The surface this binder covers is a stretch of beta sheet, lined with threonines and nonpolar side chains and bordered by loops that carry tyrosines and arginines. It belongs to a ChsH2 C-terminal OB-fold domain-containing protein from a Betaproteobacteria bacterium, and the binder is a nanobody of 113 residues. All structures and binding effects here are computed, not measured, and they may be mistaken.

The target sequence, which may be one domain of the full protein: MSDLMQQSPLGVYYEHCKKGELAYQVCTDDNTPVFYPRAVAPGTGSARLEWRVSKGLGTVYATTVMHYRNEPPLNVALIDLDEGFRMMSRVEDIDPMDVKIGMRVKVRIHPGDDKLPPYPVFTPLLHKEGSPQGGGGGEGRSK

The starting nanobody: QVQLQESGGGLVQAGGSLRLSCAASGNTDDILVMGWYRQAPGKEREFVAAIDRLGLTVYADSVKGRFTISRDNAKNTVYLQMNSLKPEDTAVYYCASNLGEYWGQGTQVTVSS

A model of the two together, with the target as the first chain:
């Protein structure tokens, strides 16, 4: 049995990351999601928090671009997860200038390095059905 | 409704240091990220640094190693320690919440050569 439940809330969060999972909390009194990890729910003060694993699907809420001299630029983004919580991250595997508000994304756990444990990043959903051009759009984009 | 108030700007010699502060008030429980942008005359506003509630920081390449962002959650205040300032750092510095959801009025930083 893992002792993840006995660790601090932040510790539990990172143990899920090591398993390839983005975890969040839910206040069971009203079924509202809670993110960043906490001992009690904000507003109510309830300690009835349970851990859940996000499906990892989300939407870019806000984005900005960091420029580097000899490397590709990177973005910084706020991602709205479909479960109803928001987090800071970045979107990889896309030109950072093409990351846009409203873009659909999926979580990937970055392995980290010698200074950082595994942590979530996001990638564009690689997916074409139901795309914007399906409704009679004029974009004419393909795979 | 969030109000952001910057302070700490001014005139400084190249190589010098300044510390900017940004105090947030109002409905601050919804602020997940606080950060700084800057805009030099005739240029687009650009990202400088941000910090989230976990204390994770992100820096623009041009300031990495010279600027340090930090946060005092009890005071809802973020700080930008700017060391080794260059004339190219001259700009109006804007505090922003959640990567641009709310903005402060800006504080001028001028670095003379």

Numbering runs sequentially along each chain, with no antibody scheme. In the starting model, the nanobody's CDR3 lies across the sheet, with Leu99 against target Ala62, Val76, Ala77 and Leu78. CDR1 and CDR2 reach target Tyr36 and Met88, while framework residues cover target Thr64, Met66 and Tyr68. Each design below edits the nanobody's parent sequence, meaning the best one so far, and is compared with it.

Leu54Pro + Thr57Ile + Val58His, all in CDR2, is predicted to impair binding. In the parent sequence, Leu54 rests against target Tyr36 and Pro37, Val58 meets target Met66 and Val76, and Thr57 has no lasting partner. The edited nanobody has no reliable placement on the target. Proline may strain the loop, and a polar histidine may suit the greasy patch poorly, but the edits cannot be judged separately. The parent sequence stays.

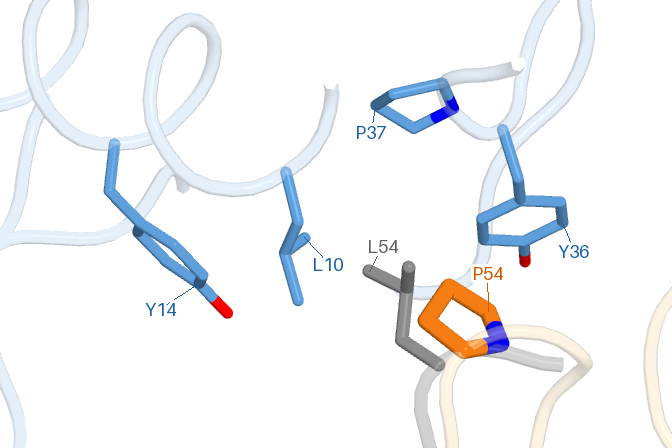
Leu54Pro overlaid on the earlier pose near target Tyr36 and Pro37, with the old side chain gray, the new one orange and target residues blue. Throughout, dashed lines are the polar contacts of just the one model drawn; some don't hold up in repeat predictions, and the text doesn't count them.

With Leu99Val, predicted affinity decreases, and the edit is dropped. The CDR3 leucine spans target Ala62, Val76, Ala77 and Leu78, whereas the valine version yields no dependable pose. Valine is also nonpolar but is a carbon shorter and branches right beside the backbone, so it probably cannot reach far enough to cover this patch.

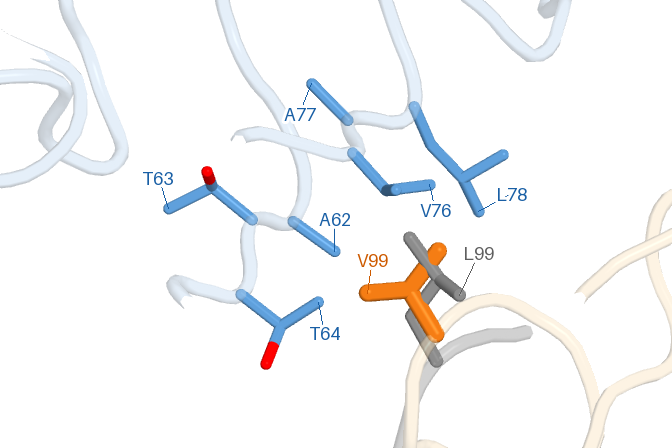
Leu99Val beside target Ala62, Thr64, Val76, Ala77 and Leu78.

Next door in CDR3, Asn98Ile is strongly disfavored by the calculation and is discarded. Asn98 touches target Leu78, which might seem to invite a nonpolar replacement, yet with isoleucine the binding geometry becomes uncertain. The contact alone does not explain this. Perhaps the asparagine helps shape the short loop in a way a branched hydrocarbon cannot.

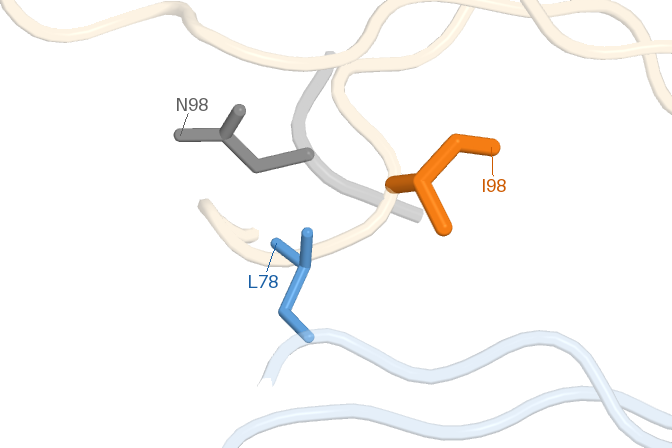
Asn98Ile overlaid on the earlier pose, next to target Leu78.

Asp52Met comes out behind in the prediction, leaving the parent sequence unchanged. The CDR2 aspartate sits against target Tyr36 and Met88, and with methionine no clear pose emerges. Those neighbors would ordinarily welcome a nonpolar partner, so the problem may be the added length, or the loss of a short polar group that supports the loop.

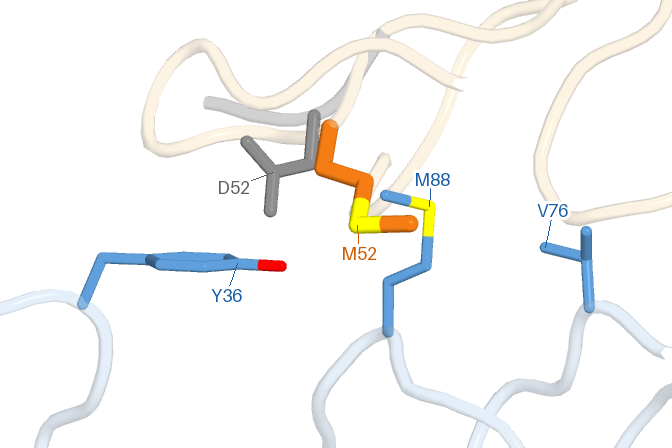
Asp52Met overlaid on the earlier pose, with target Tyr36, Val76 and Met88.

For the CDR2 pair Leu54His + Val58Leu, predicted affinity increases. His54 keeps the contact with target Tyr36 but gives up Pro37, while Leu58 keeps target Val76 and trades Met66 for Met88. Elsewhere, nanobody Leu32 picks up target Met87 and Leu99 picks up target Thr64. Nanobody Val33, Phe47 and Arg53 lose touch with target Met88, Thr64 and Tyr36, respectively.

A histidine ring is a plausible partner for a tyrosine at the edge of the site, and leucine offers the sheet more nonpolar surface than valine. Either could account for the gain, and both edits enter the parent sequence.

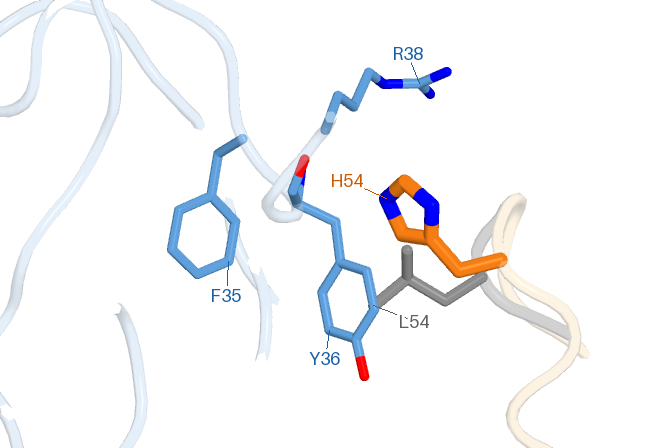
Leu54His near target Phe35, Tyr36 and Arg38, with the old binder overlaid on the new pose.

Tyr59Phe + Leu99Lys is computed to be highly unfavorable. Tyr59 in CDR2 only grazes target Met66, whereas Leu99 is by now surrounded by target Ala62, Thr64, Val76, Ala77 and Leu78. The new design cannot be placed with any certainty. Lysine is the likelier culprit, since burying a charge on a largely nonpolar surface is costly, though the pairing leaves that unproven. Neither edit is kept.

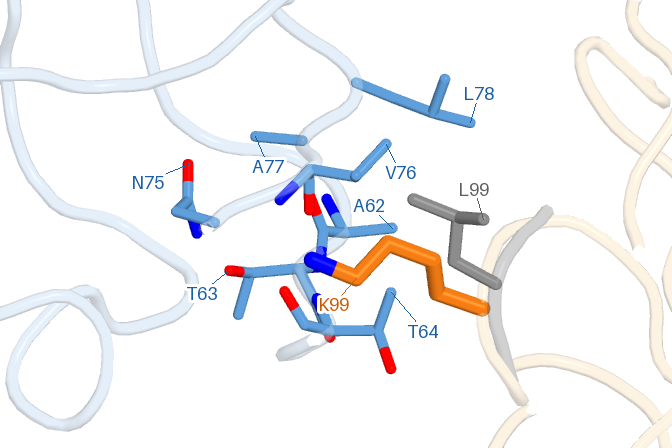
Leu99Lys overlaid on the earlier pose, among target Ala62, Thr64, Val76, Ala77 and Leu78.

Leu99Phe on its own is disfavored by the calculation, so leucine stays. The ring touches the same target residues as before: Ala62, Thr64, Val76, Ala77 and Leu78. Nothing in these contacts explains the loss, although a rigid ring may fit less comfortably with the rest of the nanobody as it stands.

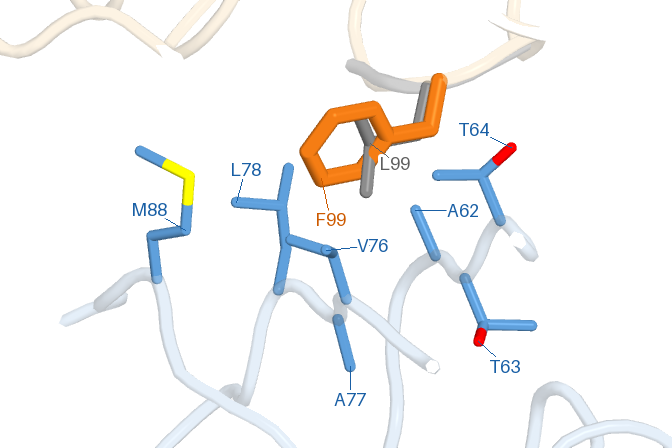
Leu99Phe with target Ala62, Thr64, Val76, Ala77, Leu78 and Met88.

Leu32Met + Tyr59Leu + Leu99Phe is predicted to improve binding, and it becomes the parent sequence. The nanobody shifts on the target, and Phe99 adds target Thr63 to the leucine's old partners. In CDR1, Met32 keeps target Leu78 and Arg86 but lets go of Met87. Leu59, like the tyrosine it replaces, merely brushes target Met66.

The same phenylalanine loses when introduced alone, so the gain needs at least one of its companions. A flexible methionine or a smaller residue at position 59 may let the nanobody settle where the ring fits better.

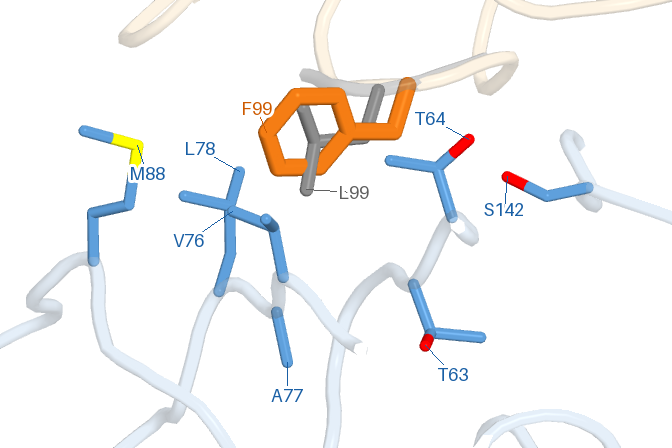
Leu99Phe, as part of the triple edit, with target Thr63, Thr64, Val76, Ala77, Leu78 and Met88.

Predicted affinity decreases with Met32Leu + Glu101Asp. The pose moves, and the restored Leu32 no longer holds methionine's contacts with target Leu78 and Arg86. In CDR3, Glu101 lies against target Tyr61 and hydrogen-bonds to it, while Asp101 does neither. Nanobody Leu58 gains target Met88, evidently without making up the difference. Both replacements have less reach, which may explain the lost contacts, but their shares of the damage are unknown. Met32 and Glu101 remain.

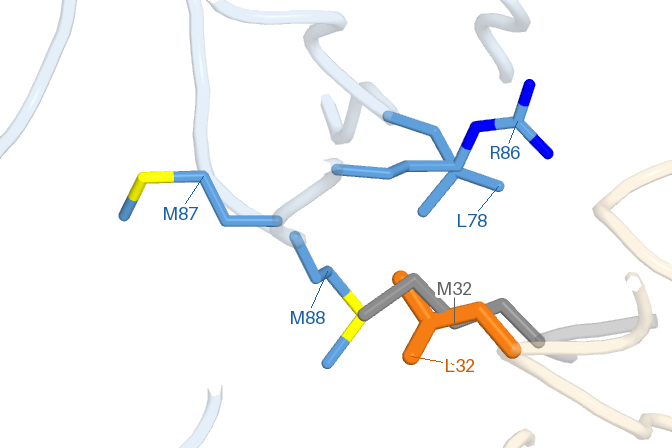
Met32Leu near target Leu78, Arg86, Met87 and Met88.

Leu58Tyr + Phe99Asp comes out far behind in the prediction and is set aside. In the parent sequence, Leu58 covers target Met66 and Val76, and Phe99 covers the strand segments from Ala62 to Thr64 and from Val76 to Leu78. No trustworthy pose survives the edits. Aspartate would remove most of that cover and put a charge in its place, and tyrosine may add crowding at position 58.

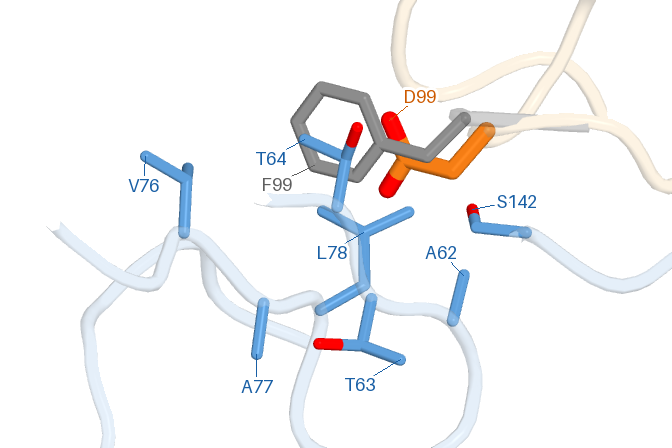
Phe99Asp overlaid on the earlier pose, among target Ala62, Thr63, Thr64, Val76, Ala77 and Leu78.

Phe99Val is predicted to impair binding severely, so the phenylalanine stays. The ring's broad contact with both target strands gives way to an unresolved pose. Valine has now lost against both leucine and phenylalanine, which suggests that this position needs size as well as nonpolar character.

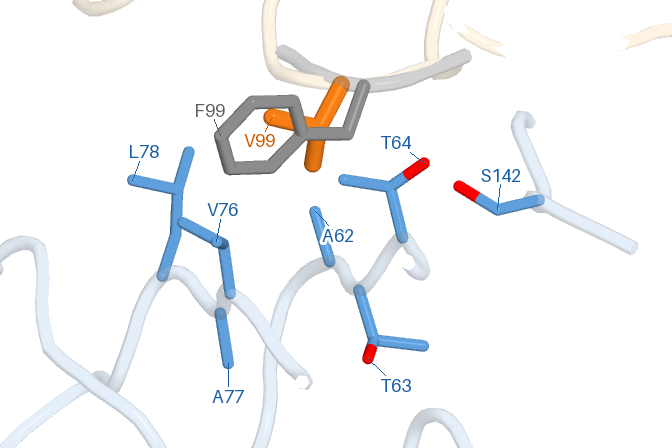
Phe99Val overlaid on the earlier pose, facing target Ala62 to Thr64 and Val76 to Leu78.

The calculation heavily disfavors Leu58Tyr + Gly100Val, and neither edit is carried forward. Leu58 sits on target Met66 and Val76, Gly100 makes only glancing contact with target Arg141, and the edited design finds no convincing placement. Tyrosine may be too bulky for its spot, or CDR3 may need glycine's backbone freedom beside Phe99. Both designs with Tyr58 fare badly, but each has a second edit that could be responsible.

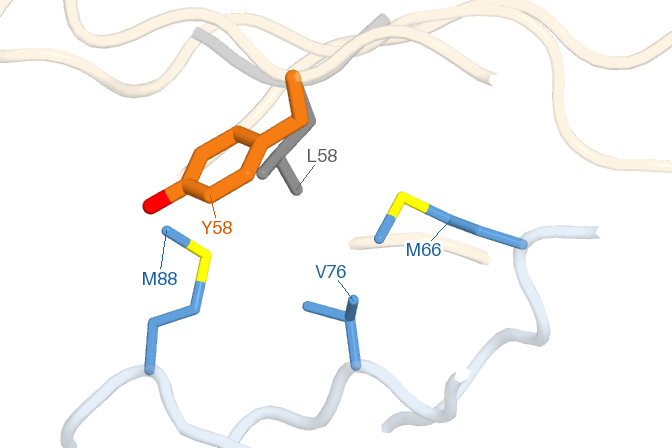
Leu58Tyr beside target Met66, Val76 and Met88.

Arg53Asp comes out ahead in the prediction and joins the parent sequence. Neither the arginine nor the aspartate at this CDR2 position has a persistent target contact, but the pose shifts and nanobody Val33 comes to rest on target Leu78. Direct contacts at position 53 therefore do not explain the gain. In the starting model, Arg53 lies near the like-charged target Arg38, so reversing the charge may help at a distance.

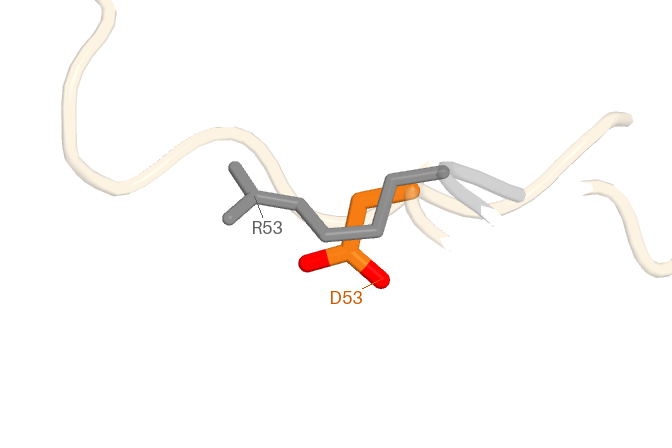
Arg53Asp, with no target residue close enough to be drawn.

Leu56Gly is computed to be unfavorable and is not kept. This CDR2 leucine leans on target Met88, and glycine, with no side chain, loses that contact. The simplest reading is that covering the methionine is worthwhile, though a floppier loop could also contribute.

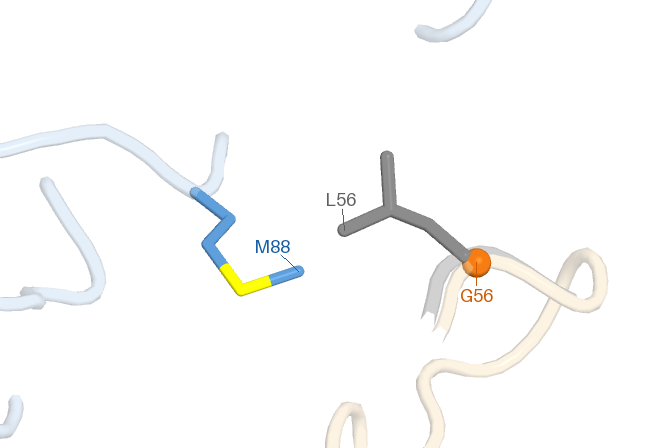
Leu56Gly next to target Met88.

With Phe99Tyr, predicted affinity decreases sharply, and the parent sequence stands. Phe99 touches target Ala62, Thr63, Thr64, Val76, Ala77, Leu78 and, by this stage, Met88. The tyrosine version adopts a different pose, with the ring against target Leu78, Arg86 and Met87 and a hydrogen bond to the backbone of Met88. The original site probably has no room or partner for a hydroxyl, and the new bond does not appear to repay the lost packing.

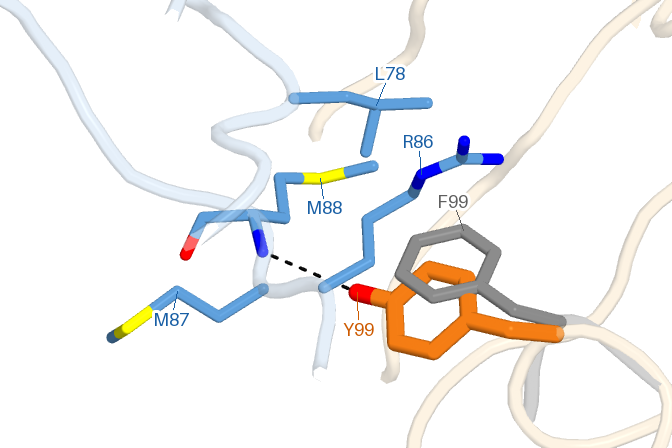
Phe99Tyr near target Leu78, Arg86, Met87 and Met88, with the old binder overlaid on the new pose.

The best design overall is Leu32Met + Arg53Asp + Leu54His + Val58Leu + Tyr59Leu + Leu99Phe. It is predicted to bind far better than the starting nanobody, and its modelled interface is well defined.

Its sequence: QVQLQESGGGLVQAGGSLRLSCAASGNTDDIMVMGWYRQAPGKEREFVAAIDDHGLTLLADSVKGRFTISRDNAKNTVYLQMNSLKPEDTAVYYCASNFGEYWGQGTQVTVSS

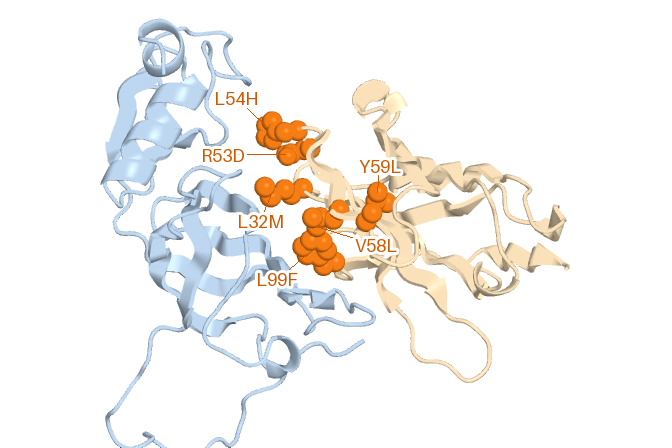
The whole final complex, with the target pale blue, the binder pale orange and the side chains that differ from the start as orange spheres.

Above all, the predictions favor a large nonpolar side chain at nanobody position 99, over the target sheet around Thr64, Val76 and Leu78. Leucine serves, and phenylalanine does better only in the company of Met32 and Leu59. Valine and tyrosine are disfavored there, as are the designs that introduce a charge.

Around that center, the predictions favor nonpolar cover of moderate size: Leu58 on target Met66 and Val76, Leu56 on target Met88, and Met32 on target Leu78, Arg86 and Met87. At the rim, the best model has His54 against target Tyr36, with hydrogen bonds from Glu101 to target Tyr61 and from framework Tyr37 to target Thr64. Aspartate is preferred to arginine at position 53. Several of these preferences rest on combined edits and are correspondingly less certain.

The predictions also argue against adding nonpolar bulk indiscriminately. Nanobody Asp52 and Asn98 do better than their greasier replacements despite having nonpolar neighbors, and designs with proline at 54, histidine or tyrosine at 58, valine at 100 or aspartate at 101 all fall behind, though never with that edit alone.